Designing a minibinder for a Methanocella oxidoreductase molybdopterin-binding domain-containing protein

Target sequence: MLRKLPALDVEGPPLSDPRQWQLKVDGMVERPRAYSIQELRELEPAEATMPFVCVEGWDMWVKWKGVKLRRILDDVKPLPGACWLTFYAYSEYTDSLFIDDARDERTMLVYGYEDGDLPAENGGPLRLVVPFKLAYKSVKWLQRISFTDAEELGYWETRGYPPEAGIPEETKMKYSIR

Starting binder: MTKKEFLKESVRLGKEAQRYFFKGNHEKTDEIAAKMAAVFSRYIAEGNDDLTDEDFFLLQAYDIN

A model of the two together, with the target as the first chain:
Amino acid sequence: MLRKLPALDVEGPPLSDPRQWQLKVDGMVERPRAYSIQELRELEPAEATMPFVCVEGWDMWVKWKGVKLRRILDDVKPLPGACWLTFYAYSEYTDSLFIDDARDERTMLVYGYEDGDLPAENGGPLRLVVPFKLAYKSVKWLQRISFTDAEELGYWETRGYPPEAGIPEETKMKYSIR
Amino acid sequence: MTKKEFLKESVRLGKEAQRYFFKGNHEKTDEIAAKMAAVFSRYIAEGNDDLTDEDFFLLQAYDIN
């Protein structure tokens, strides 16, 4: 899509047709590839209601529809030494996960909310959801995942937020998050 | 502050922060994000406990992530 005078007038979520959205997966993998939203929907669909915890101290329970990130890992097959994943949004936003966290059963690529599509304002057509970490790890408008051999600090971590994005212990106990 | 006023102000600030974020103005983005946090803290400190999961999902639309 051509950039119009533009950046001056862009205030929010991407305007692109969701049917043309692609997720690129590359870096230290045997089988780099791209996925359309439809291809992700046809993988191993999953649905889960999970907590979503903001660093500002509010939280909610959200019913997500998507695919477990580990299913993508099975597909692309990380190389030896691929210990980290960096997630790139449509915007300049990035963040990263250690590969064990990417393999966690609760880590999802999400395209749906309740009985519908994930709204663009909430990160549609595709976002990362990592419910056992603070919400800044859950990257909206996900366009690319790159496998690397080292942690790449994300948008908020370069501003002093903890790279681990740990949920406070009292909040974990409140919601039985392990 | 009423819930309606709180949500309206939070959405207004959130849209402003997103506008600066997409322009690459990190200083203004951070400044507005701090104002959003302050508005939330004030609302809670006034004894309000009436925000629903639907309200939080609306507010999440405007978080920078």

All structures and binding outcomes below were computed rather than measured.

1. Together, R19->N, F21->Y and N65->R likely disfavored complex formation strongly. Binder R19 had touched target E11, F21 had rested against target S91, E92, Y93 and Y155, and the terminal N65 had hydrogen-bonded to the target backbone at A135, S138 and K140. The variant could not be placed reliably, so no replacement could be singled out.

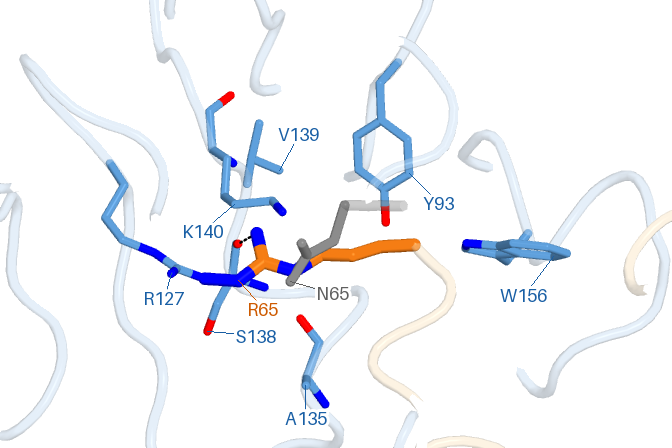
N65->R near target A135, S138 and K140, with the old side chain gray, the new one orange and target residues blue. The close-ups each come from a single predicted structure, whose polar contacts are dashed; the text follows the consensus of the predictions, so the two can differ.

2. The predicted affinity of the F22->L, F57->K, A61->L variant came out far behind the running best, still the starting design. Binder F22 had lain against target G12, Y90 and W141, F57 against target M60, W64 and Y113, and A61 beside target E121. No dependable pose emerged. Losing two aromatic rings, one to a charged side chain, was a plausible cause.

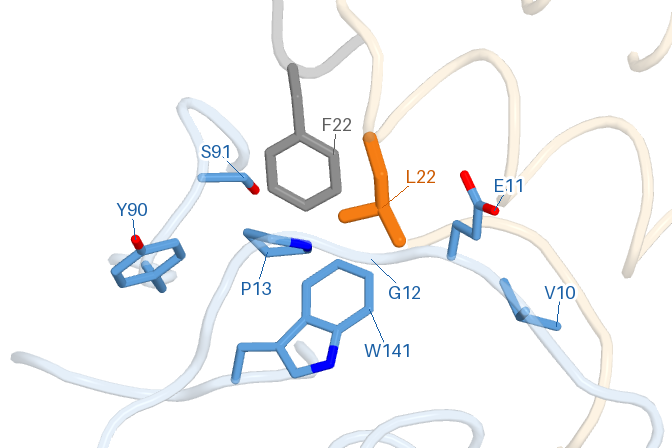
F22->L near target G12, Y90 and W141.

3. It would seem that F57->Y with N65->L left predicted affinity far lower. Tyrosine added a hydroxyl at a largely hydrophobic contact, while leucine removed the terminal amide's capacity for hydrogen bonding. With no trustworthy complex to inspect, their effects could not be separated.

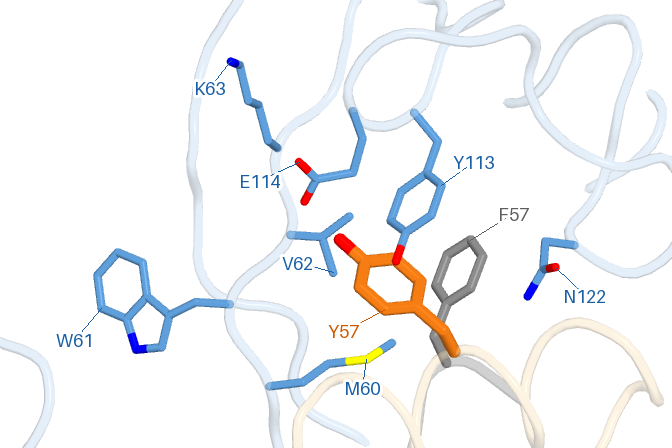
F57->Y near target M60, Y113 and N122, with the models superimposed.

4. Adding I64->W was expected to make binding weaker. In the binder's tail, isoleucine had nestled against target Y93, Y155 and W156. Tryptophan kept W156 and reached target W141 but left both tyrosines, and binder D63 lost its backbone hydrogen bond to target K140. The larger ring probably fitted this spot less well.

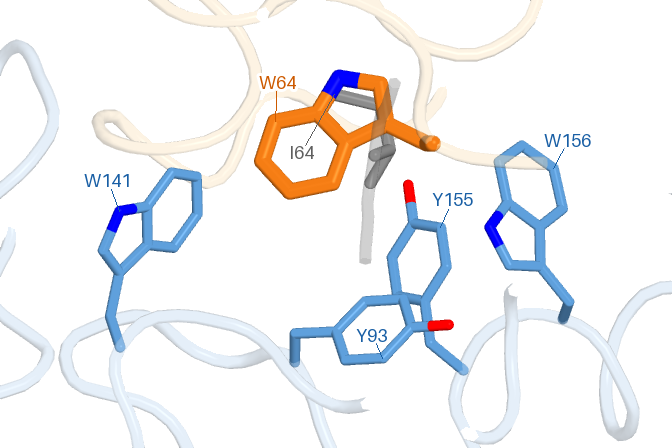
I64->W among target Y93, W141, Y155 and W156.

5. The combination F21->H, K23->Q and F56->H likely disfavored complex formation by a wide margin. Binder K23 had made no lasting target contact, whereas F21 had met target Y93 and Y155, and F56 had covered target W58 and M60. Both rings became more polar, but the pose was too uncertain to show which change mattered.

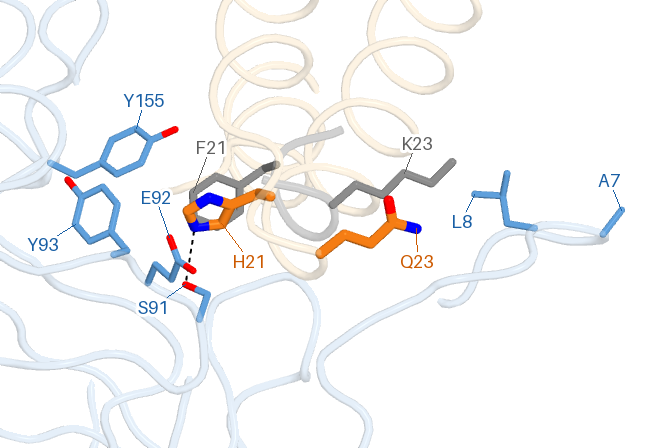
F21->H and K23->Q, with target S91, E92, Y93 and Y155.

6. The modelled affinity of the F22->L, Y62->K, I64->Y variant fell far behind the running best. Binder Y62 had only grazed target K140, while F22 and I64 had both leaned on target aromatic rings. No reliable complex formed in the model. The smaller residue at 22 and the bulkier one at 64 were both suspects.

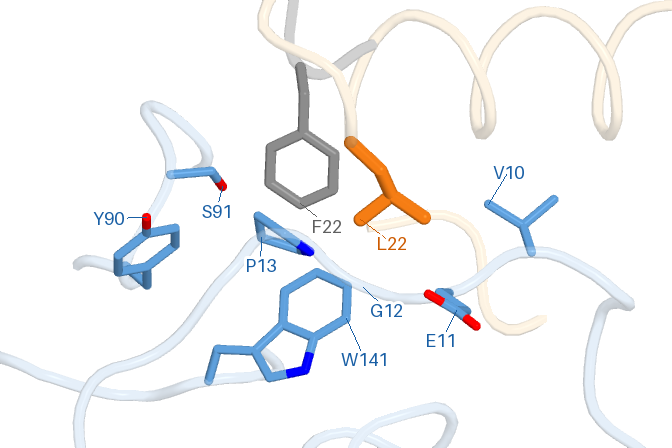
F22->L beside target E11, G12, S91 and W141.

7. F22->R seemed to leave predicted affinity lower. The arginine, in the binder's first helix, formed a salt bridge with target E11 but gave up the ring's contacts with target G12, Y90, S91 and W141. Charge pairing apparently could not repay the lost packing.

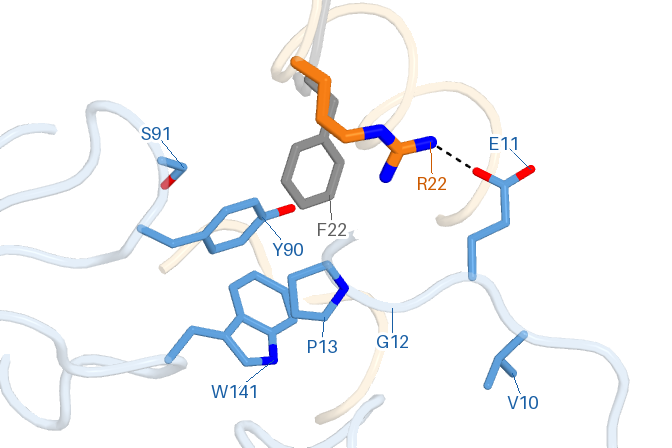
F22->R near target E11, Y90 and W141.

8. Adding F40->Y, F56->H and D63->T was expected to make binding tighter, and this variant became the running best. Binder Y40, in the second helix, stayed against target W58 and gained a hydrogen bond to the backbone of target G57. Binder H56 retained target W58 and M60 and bonded to the backbone of target D59. Binder T63 touched target W58 and removed a negative charge close to target E56. Any of these could have helped, and F56->H alone evidently did not explain variant 5.

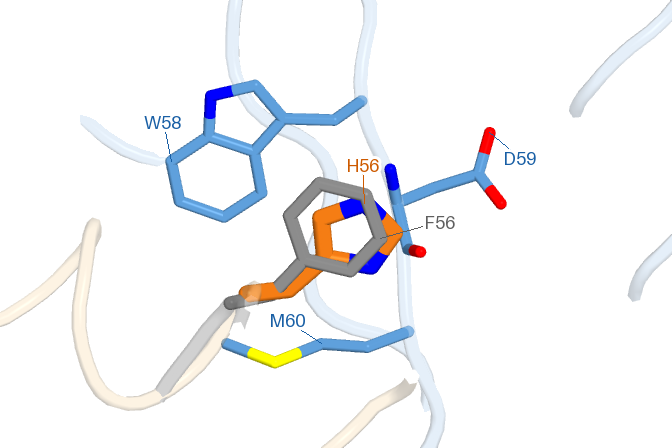
F56->H beside target W58, D59 and M60.

9. Q60->D likely favored complex formation and was carried forward. In the binder's third helix, glutamine had hydrogen-bonded to target N122 and R127. Aspartate gave up contact with target W58 and M60, but kept the N122 bond and formed a salt bridge with R127. A carboxylate probably suited that arginine better than a neutral amide did.

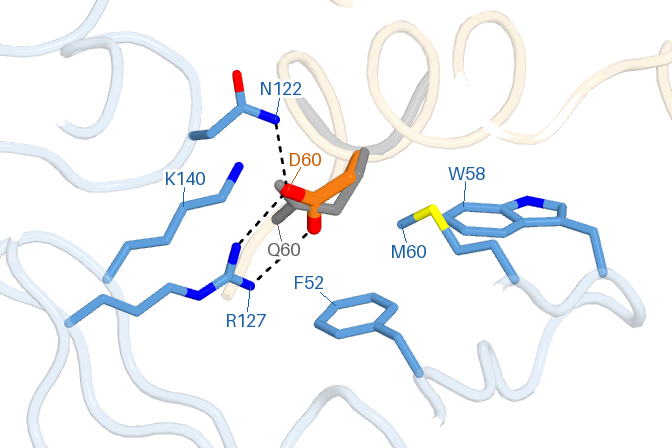
Q60->D near target F52, N122, R127 and K140.

10. The computed affinity of the Q18->P, F22->Q, Y40->I variant came out far behind the running best. Binder Q22 only brushed target V10 and E11, abandoning target W141, and binder I40 lost target W58 and the G57 backbone bond. Proline at 18 made no lasting contact and may also have distorted the first helix.

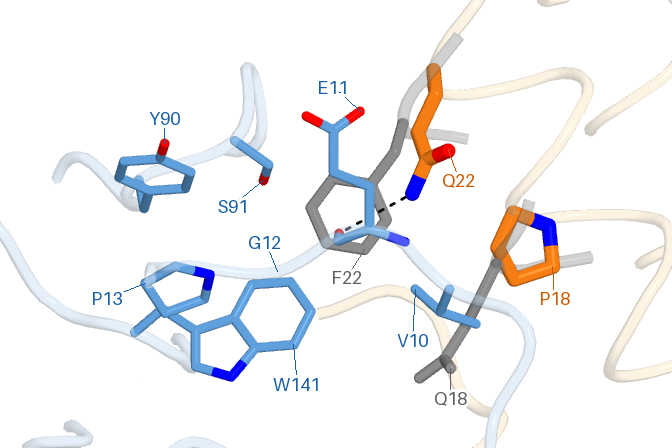
F22->Q and Q18->P near target V10, E11, P13 and W141.

11. It would seem that Q18->Y with H56->L left predicted affinity higher, and both joined the running best. Where glutamine had hardly reached the target, binder Y18 lay against target L8 and W141 and hydrogen-bonded to target K140. Binder L56 still covered target W58 and M60 but lost the D59 backbone bond. The added aromatic contact and the more hydrophobic residue at 56 were both plausible contributors.

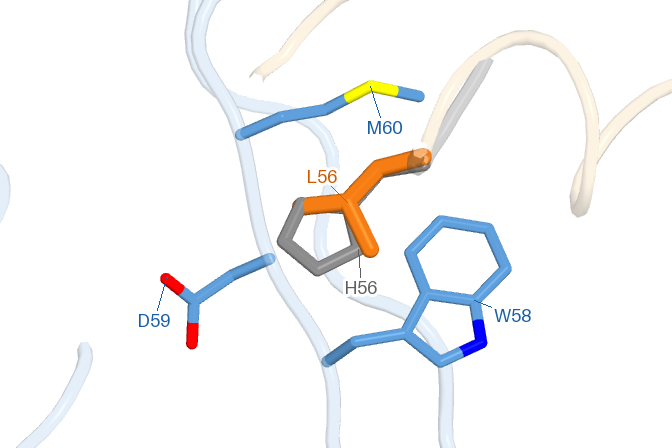
H56->L beside target W58, D59 and M60.

12. Adding H26->F was expected to make binding much weaker. Histidine, in the binder's second helix, had hydrogen-bonded to target E92 while resting against target Y155 and R159. Phenylalanine met only target S91, and the binder shifted, losing contacts with target L5 and L8. The polar ring had probably helped hold it in position.

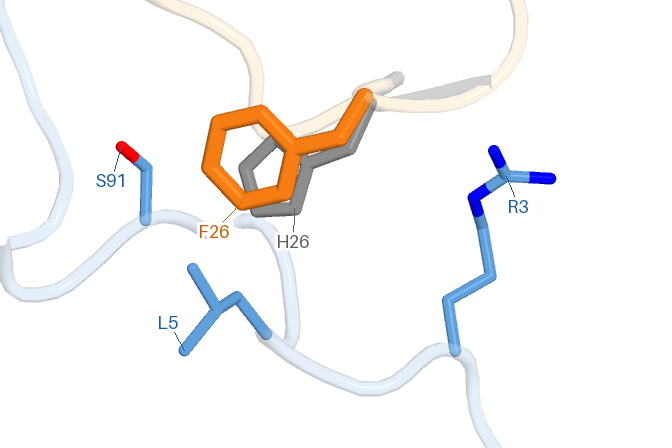
H26->F with target R3, L5 and S91, with the models superimposed.

13. Together, D53->K, L56->F and N65->V likely left complex formation about unaffected, and none was kept. Binder K53 exchanged contact with target M60 for a salt bridge to target E114 and a hydrogen bond to the backbone of target W61. Binder F56 covered the same residues as leucine. Binder V65 settled against target Y93, Y136, V139 and K140, where asparagine had by then been only loosely engaged. Gains and losses may have cancelled.

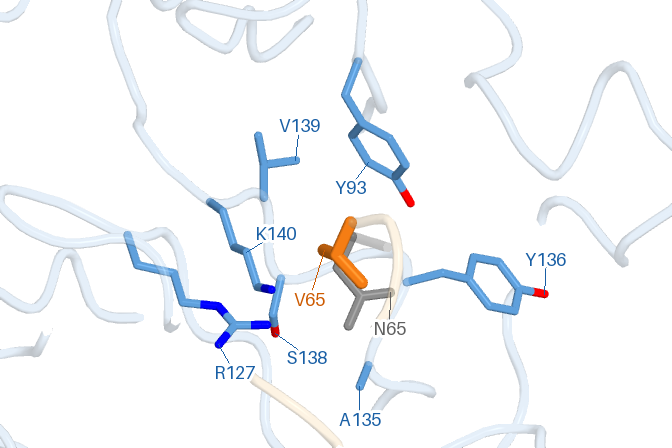
N65->V near target Y93, Y136, V139 and K140.

14. The predicted affinity of the H26->W, F57->E, A61->W variant trailed the running best by far. Binder W26 lost the bond to target E92, E57 left the hydrophobic patch around target M60 and W64, and W61 met target P6, A7, L8 and F52 in a shifted pose. A charge at 57 and extra bulk at 26 or 61 could each have displaced the binder.

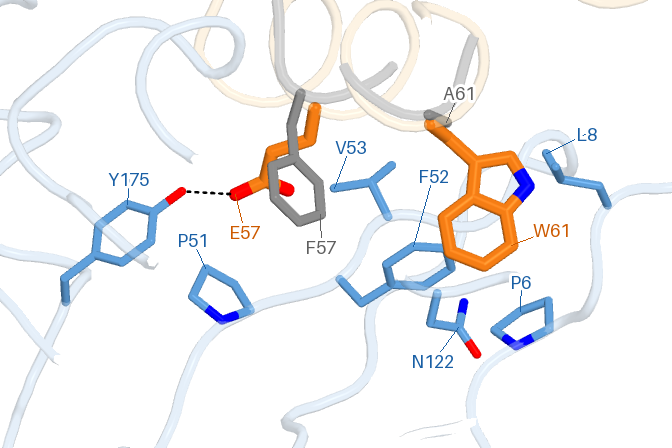
F57->E and A61->W with target P6, L8, F52 and N122, with the models superimposed.

15. D53->I appeared to leave computed affinity much lower. This third-helix position traded contact with target M60 for target E114. Elsewhere, binder K15 and Y18 lost target L8 and binder Y40 lost its backbone partner, although binder N65 regained hydrogen bonds. The local contacts did not explain so large a drop.

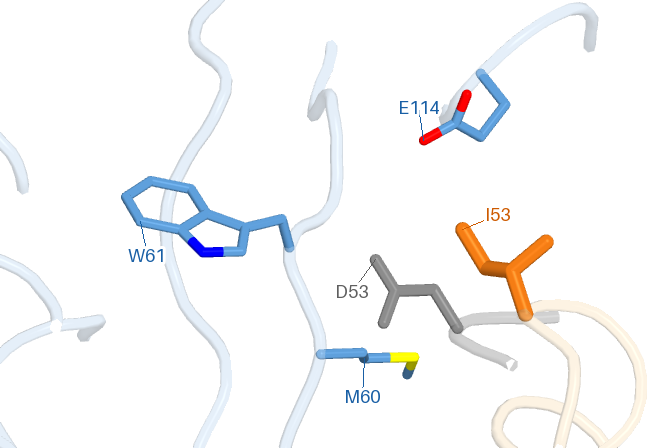
D53->I near target M60, W61 and E114.

16. Adding K15->E, D30->Y and D60->G was expected to make binding far weaker. The binder adopted a different pose, in which E15 no longer touched target L8 and Y30 lay against target S91, E92, Y93 and Y155. The salt bridges from binder D30 to target R159 and from binder D60 to target R127 were both gone, which may have unmoored it.

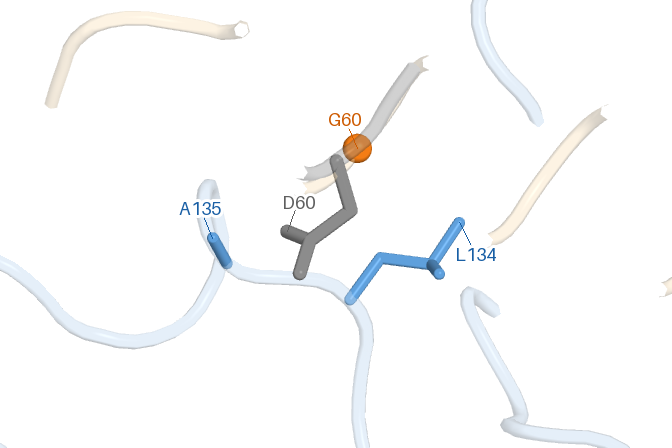
D60->G with target L134 and A135, with the models superimposed.

The overall best was variant 11, carrying Q18->Y, F40->Y, F56->L, Q60->D and D63->T. It had a confidently modelled interface and was predicted to bind far better than the start.

Final binder: MTKKEFLKESVRLGKEAYRYFFKGNHEKTDEIAAKMAAVYSRYIAEGNDDLTDEDLFLLDAYTIN

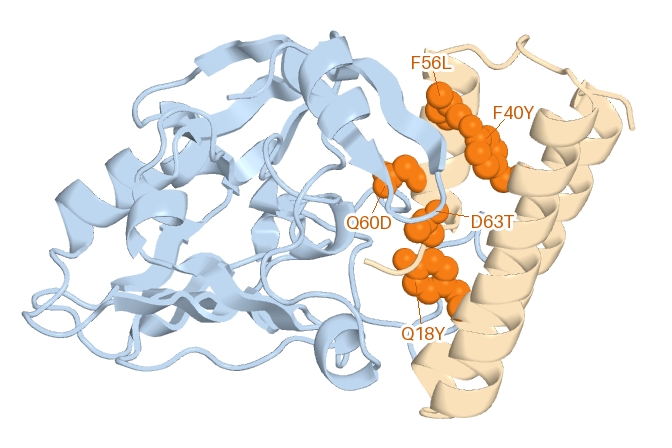
The final complex, with the target pale blue, the binder pale orange and side chains that differ from the start as orange spheres.

The predictions favored hydrophobic packing secured by a few polar partners. Single replacements gave the clearest support: binder F22 against target W141, a compact I64 against target Y93 and W156, H26 bonding to target E92, and D60 pairing with target R127. Evidence from combined replacements also favored binder Y18 near target L8 and K140, F21 by target Y93 and Y155, Y40 at the target G57 backbone, F57 on the target's M60 and W64 patch, a small residue at 61, and a neutral one at 63. Binder D30 supplied a second salt bridge, to target R159, and position 56 accommodated leucine, phenylalanine or histidine over target W58 and M60.

The predictions argued against arginine at binder position 22, phenylalanine at 26, isoleucine at 53 and tryptophan at 64. Less directly, they discouraged placing a charge at 57 or removing the acidic side chains at 30 and 60.